Researcher: The target is a DUF1311 domain-containing protein from an unclassified Novosphingobium, possibly just one domain of it: MAASAQFYLDQAAICEKAASVALLDNQRETLMRSHAAWMALANRELKIQAERIKRDHERIQAQQKEPTHV

The starting nanobody, numbered sequentially: QVQLQESGGGLVQAGGSLRLSCAASGRAFSYFSFGWFRQAPGKEREFVATVGANGGSTVYADFVKGRFTLSRDNAKNMVYLQMNSLKPEDTAVYYCGAVPVVDPADYEEVYYYWGQGTQVTVSS

This is the structural model for those sequences.
Amino acid sequence: MAASAQFYLDQAAICEKAASVALLDNQRETLMRSHAAWMALANRELKIQAERIKRDHERIQAQQKEPTHV
Amino acid sequence: QVQLQESGGGLVQAGGSLRLSCAASGRAFSYFSFGWFRQAPGKEREFVATVGANGGSTVYADFVKGRFTLSRDNAKNMVYLQMNSLKPEDTAVYYCGAVPVVDPADYEEVYYYWGQGTQVTVSS
Repeated sequence: MAASAQFYLDQAAICEKAASVALLDNQRETLMRSHAAWMALANRELKIQAERIKRDHERIQAQQKEPTHV
Repeated sequence: QVQLQESGGGLVQAGGSLRLSCAASGRAFSYFSFGWFRQAPGKEREFVATVGANGGSTVYADFVKGRFTLSRDNAKNMVYLQMNSLKPEDTAVYYCGAVPVVDPADYEEVYYYWGQGTQVTVSS
């Protein structure tokens, strides 16, 4: 789902920003672990979208090869 | 959130070389696959080259025929397209795209983030 992927990417960006200004090493490490978890969710959804896009292109190319005249 | 900025375009004579750069912001660079696409006036945007997130697996469009080399520098958050033996038909605006998917991707609809493009003009 594109909307869920955008949400995960937004959450990851929040974690990355917070980590960049964190004063404590353990807080920064926790935020970067959260960042990785959000990125993993986004990656899963975007991989599904990429597979769907590939199938759509294959379907369109198959339609373009079919005769449309008698 | 990733922001992309292309640079290195310009005017060059046929047979010449250019090196395009794509600067990416953010610490998430290593999660991303990157792609170069180009669009000539009056034509659709077409795939040029892509590099994957893990280990830099690369795929090139057939028209490249070894003339272009794509690389990435994870330490500098940079992606480079070295273009050699340039031809007038290489004239286009070149775009850098990014998506946090491990495998390289040659369809533009896969890419989530885009730069504004850099003009490459090859004179005959």

Modeller: All structures and binding outcomes here are computer predictions, not measurements.

Researcher: The binder's CDR3 has P100 against target M39 and L46, its backbone hydrogen-bonded to N43, which binder V102 grazes. Does P100->V with V102->S improve the fit?

Modeller: No, predicted binding worsens sharply, with no reliable pose. Proline's rigidity may shape this loop, though either substitution could be responsible.

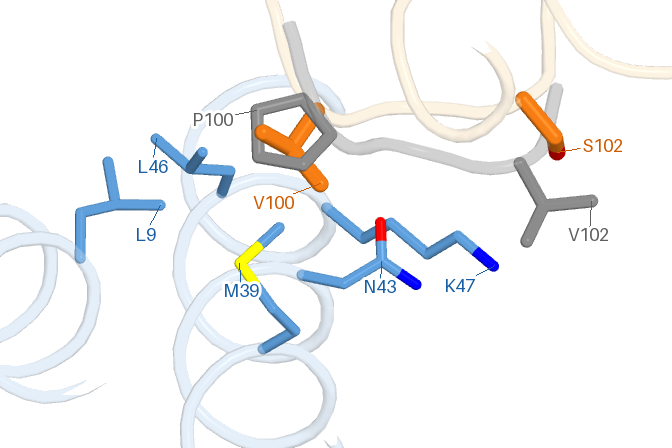
P100->V and V102->S near target M39, N43 and L46, with old side chains gray, new ones orange and target residues blue. The close-ups each come from a single predicted structure, whose polar contacts are dashed; a bond that most other predictions lack is treated as absent in the text.

Researcher: Would A28->S with V102->D make a stronger or weaker candidate? A28, in CDR1, brushes target E16 and H35, and V102 brushes N43.

Modeller: Stronger, the prediction suggests. S28 hydrogen-bonds to target H35, while D102 hydrogen-bonds to N43 and forms a salt bridge with K47. Both marginal positions gain polar partners, so either may help. This becomes the parent sequence.

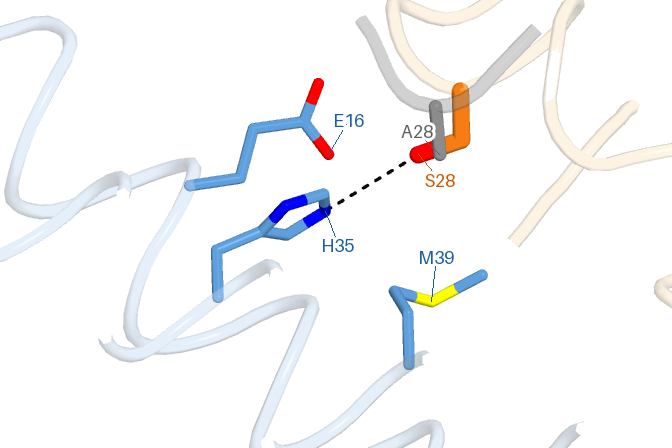
A28->S near target E16, H35 and M39.

Researcher: Rate R27->H with Y107->Q. R27 meets target E16 through packing and a backbone hydrogen bond; Y107, in CDR3, lies against I53, K54 and H57.

Modeller: Most likely neutral for predicted binding, so the parent stays. H27 keeps both interactions, and a backbone bond needs no particular side chain. Q107 loses target K54 but retains I53 and H57, apparently enough here.

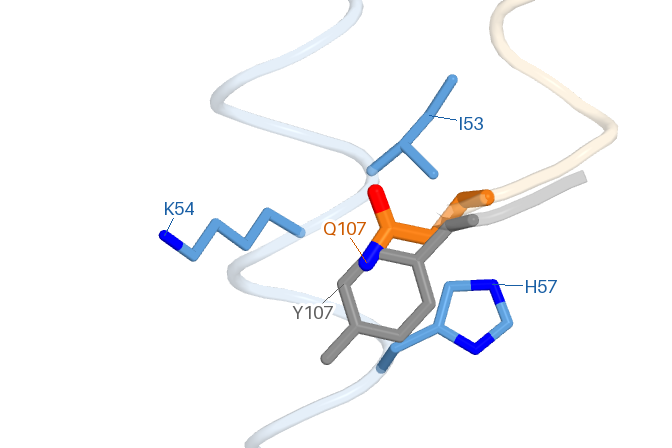
Y107->Q beside target I53, K54 and H57.

Researcher: In CDR1, S28 bonds to target H35, and Y31 rests on H35 and M39. Does S28->N with Y31->S improve complementarity?

Modeller: No, modelled binding is far worse. Neither new residue holds a steady contact, and binder R27 and P100 lose their backbone bonds, although R27 gains a salt bridge to target E16. Serine is probably too short to replace the ring.

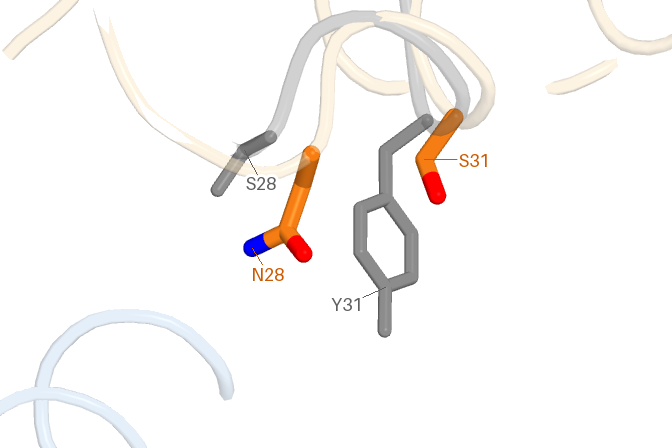
Y31->S and S28->N, with the old binder laid onto the new pose and no target residue close enough to draw.

Researcher: Is Y107->L with Y112->K stronger or weaker? Y107 covers target I53, K54 and H57; Y112, also in CDR3, bonds to Q6 and touches L9.

Modeller: Much weaker, by prediction, and no dependable pose emerges. Two aromatic contacts go at once, and lysine may sit poorly beside the target's nonpolar L9.

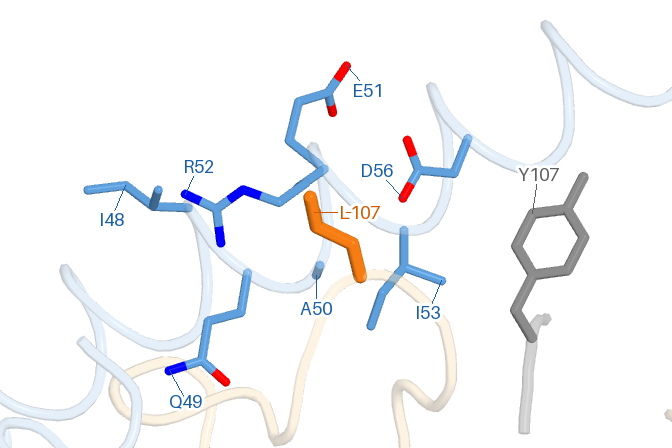
Y107->L, laid onto the parent's pose, near target Q49, A50 and I53.

Researcher: How do you rate V99->I with E109->L in CDR3? V99 skims target L46; E109 packs against I53 and hydrogen-bonds to H57.

Modeller: Harmful, the model suggests. I99 makes no lasting contact, and L109 only grazes target I53. Leucine cannot supply glutamate's hydrogen bond, and binder Y107 picking up a bond to H57 apparently fails to compensate.

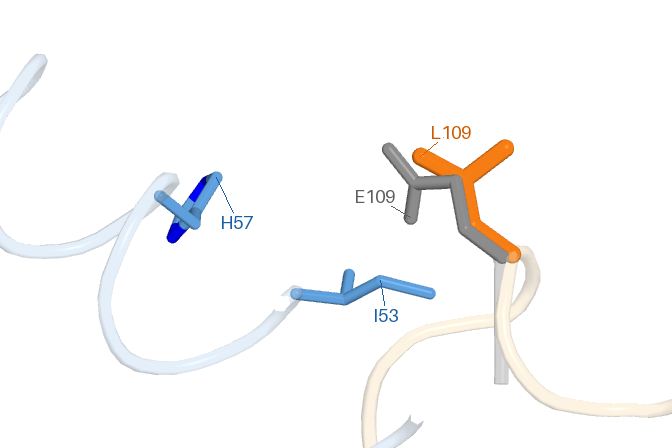
E109->L beside target I53 and H57.

Researcher: Does P100->F with E109->D improve the interface? P100 contacts target M39, N43 and L46, and E109 reaches I53 and H57.

Modeller: No, computed binding falls steeply, leaving no trustworthy pose. Phenylalanine gives up proline's backbone constraint, and the shorter aspartate may not reach target H57.

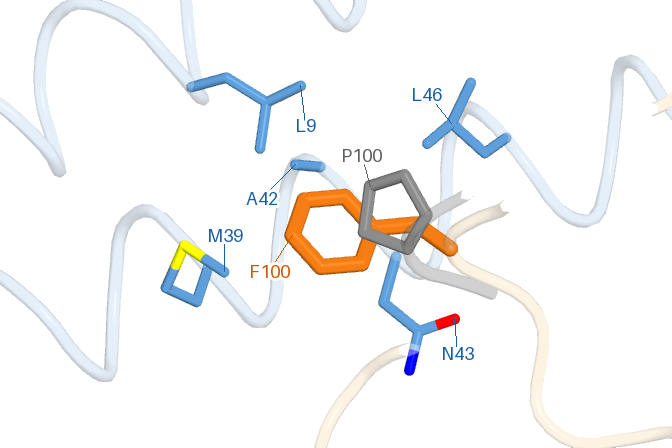
P100->F near target M39, N43 and L46.

Researcher: Stronger or weaker with S28->T and Y112->E? S28 bonds to target H35, and Y112 meets Q6 and L9.

Modeller: Far weaker in the prediction. T28 touches target H35 without the hydrogen bond, and E112 lies against M1 and L46. A charge among those greasy side chains is plausibly costly.

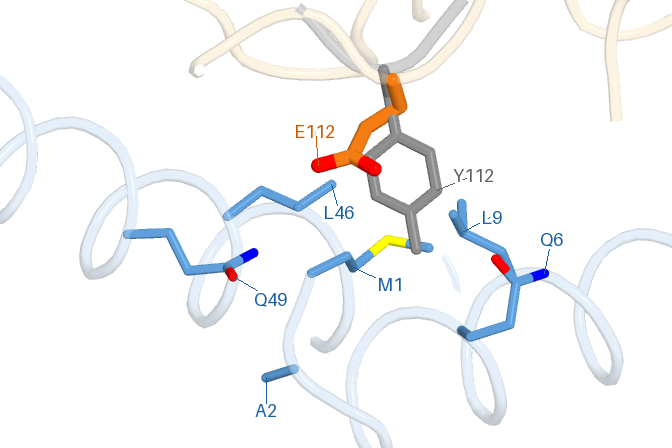
Y112->E near target M1, Q6, L9 and L46.

Researcher: Rate R27->Y with V101->M. R27 has its packing and backbone bond with target E16, while V101, in CDR3, touches L46 and K47.

Modeller: Most likely beneficial, as modelled. Y27 keeps only the packing on target E16, while M101 extends across L46, K47 and A50. Binder D102 takes over the backbone bond to N43 from P100, which now reaches L9. Methionine's length may cover the helix better, though tyrosine could contribute. Both substitutions join the parent sequence.

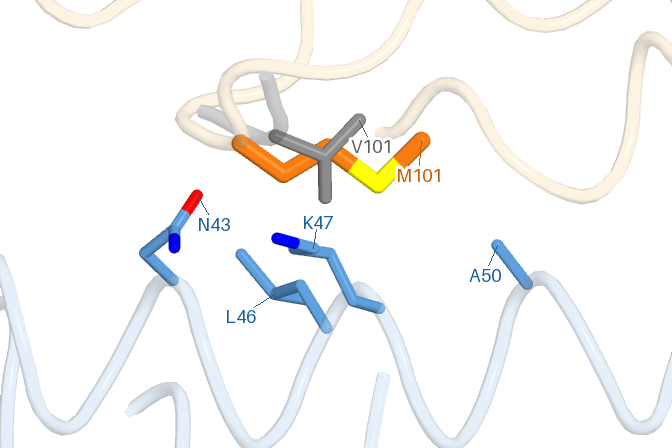
V101->M beside target L46, K47 and A50.

Researcher: P100 now sits on target L9 and L46, and V110, in CDR3, on A50 and I53. Does P100->W with V110->Y fit better?

Modeller: No, expected binding is much worse, without a credible pose. Large rings may crowd sites suited to compact residues.

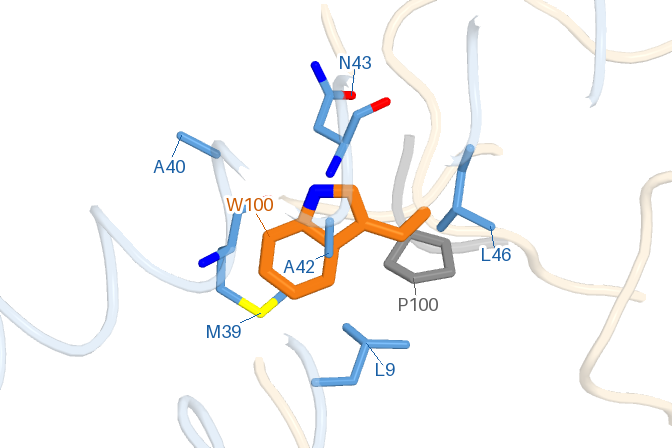
P100->W, laid onto the parent's pose, near target L9, M39 and L46.

Researcher: Would Y31->Q with Y112->L be stronger or weaker? Y31 covers target H35 and M39; Y112 now lies against M1 and L46.

Modeller: Neither; the prediction is about level, and the parent stays. L112 keeps both nonpolar contacts and Q31 keeps target M39. Binder Y27 picks up H35 and P100 picks up M39, perhaps covering for the missing ring at 31.

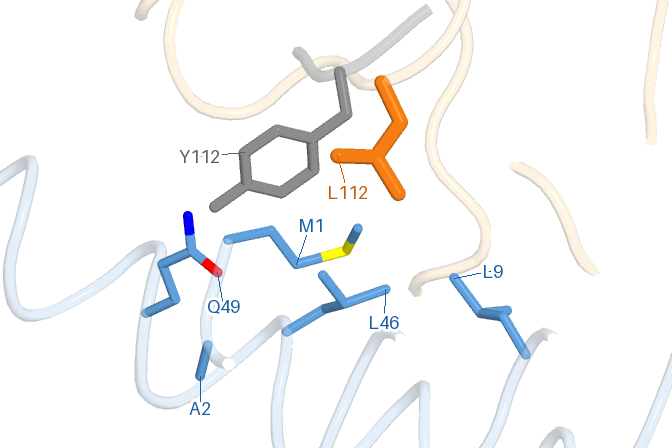
Y112->L near target M1, L9 and L46.

Researcher: Rate V99->I with E109->L on this parent. V99 again skims target L46, and E109 holds I53 and H57.

Modeller: Very harmful, by prediction. I99 has no stable partner and L109 hardly reaches target I53. The pair loses on both backgrounds, possibly through the missing H57 bond.

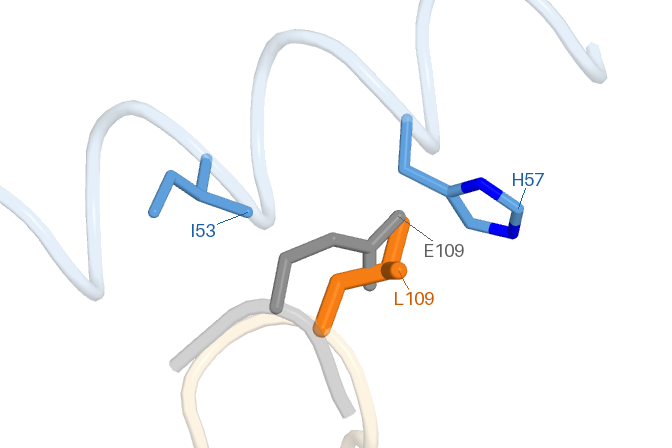
E109->L near target I53 and H57.

Researcher: Does Y31->K with Y112->Q improve complementarity? The tyrosines touch target H35 and M39, and M1 and L46, respectively.

Modeller: No, predicted binding worsens. K31 makes no steady contact, Q112 keeps only target L46, and binder D102 loses its backbone bond to N43. Reduced coverage of both patches is a plausible cause.

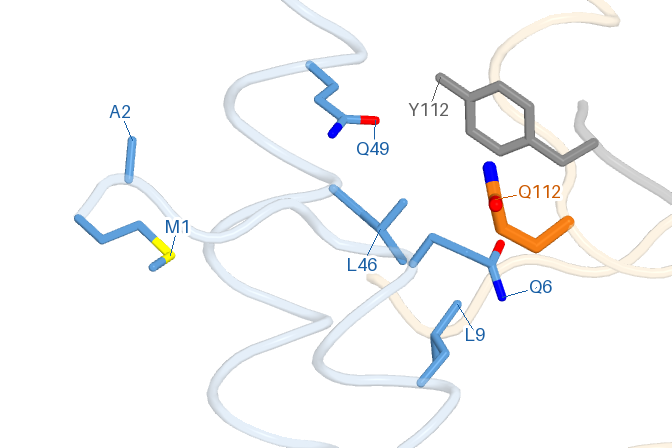
Y112->Q near target M1, L9 and L46.

Researcher: Is Y31->M with Y107->E stronger or weaker? Y31 rests on target H35 and M39, and Y107 on I53, K54 and H57.

Modeller: Far weaker, the model indicates, with no convincing pose. Glutamine was tolerated at each position in other pairings, so ring loss alone is an incomplete explanation, and there are no contacts to settle it.

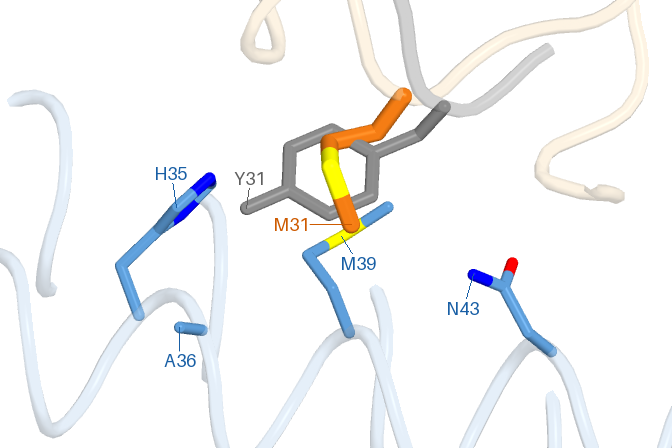
Y31->M near target H35, A36 and M39.

Researcher: Rate S28->I with Y107->T. S28 bonds to target H35, and Y107 spans I53, K54 and H57.

Modeller: Strongly harmful, as computed. The binder shifts, I28 has no steady partner, T107 retains only target H57, and binder M101 leaves L46. Isoleucine lacks serine's hydroxyl and threonine has little reach, so both ends of the interface probably loosen.

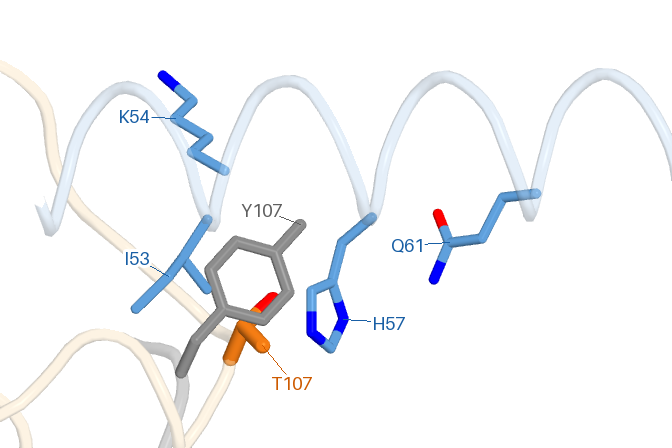
Y107->T near target I53, K54 and H57.

Researcher: Does Y27->N with M101->S improve the fit? Y27 leans on target E16, and M101 on L46, K47 and A50.

Modeller: No, predicted binding drops greatly. The pose moves, S101 bonds to target K54, and binder N27, S28 and Y31 lack their former contacts. Smaller polar residues seemingly cannot supply the packing that holds the binder in place.

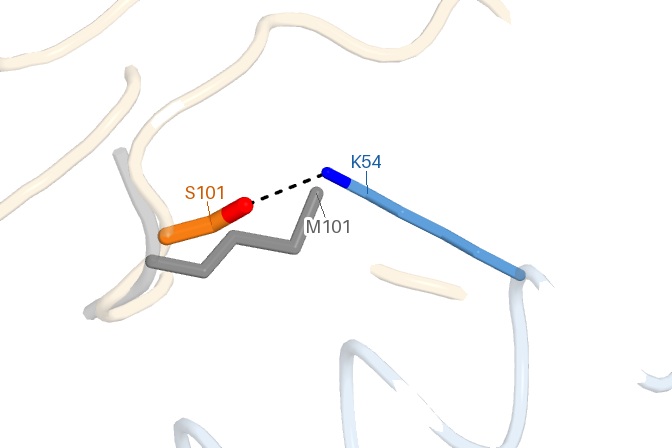
M101->S near target K54, with the old binder laid onto the new pose.

Researcher: Stronger or weaker with M101->V and Y112->F? M101 covers target L46, K47 and A50; Y112 touches M1 and L46.

Modeller: Weaker, the prediction says. V101 misses target A50, F112 contacts Q6, L9 and L46, and binder S28's bond to H35 and D102's backbone bond to N43 disappear. That fits a benefit from methionine's reach, without isolating it.

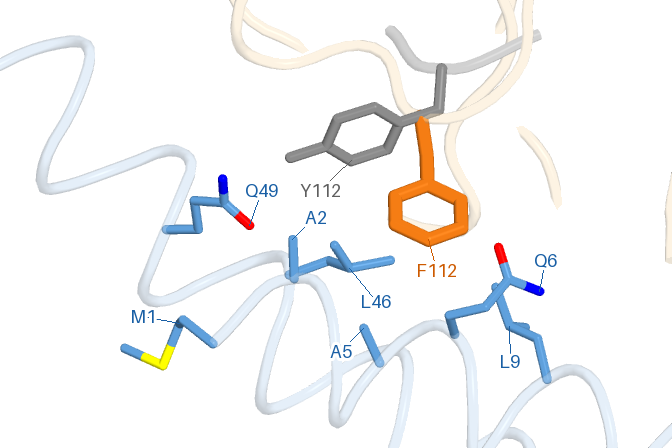
Y112->F near target Q6, L9 and L46.

Researcher: Which design is best overall?

Modeller: The parent sequence carrying R27->Y, A28->S, V101->M and V102->D: QVQLQESGGGLVQAGGSLRLSCAASGYSFSYFSFGWFRQAPGKEREFVATVGANGGSTVYADFVKGRFTLSRDNAKNMVYLQMNSLKPEDTAVYYCGAVPMDDPADYEEVYYYWGQGTQVTVSS

Its predicted binding is far better than the start's, with moderate confidence in the interface.

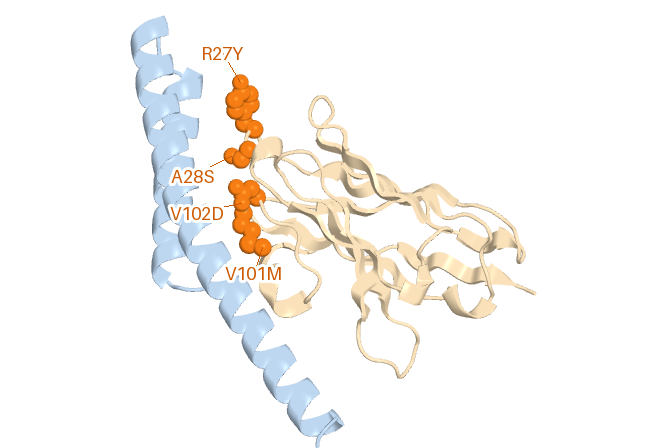
The final complex, with the target pale blue, the binder pale orange and changed side chains as orange spheres.

Researcher: What does this target want from a binder?

Modeller: The predictions favor CDR3 lying along the target's helical surface from N43 to H57. That means compact proline at 100 against L9 and L46, a long nonpolar residue at 101 reaching A50, and aspartate at 102 for N43 and K47. Farther along, they favor Y107 and V110 around target I53, and E109 bonding to H57. Binder position 112 suits tyrosine or leucine against M1 and L46.

In CDR1, they favor Y27 against target E16, a small serine at 28 bonding to H35, and Y31 over M39. Glutamine appears tolerable at 31 or 107.

They argue against replacing P100 or E109, enlarging S28, putting charge at 112, or using short polar residues at 31, 101 or 107. Every substitution came paired with another, so these position-by-position preferences remain inferences.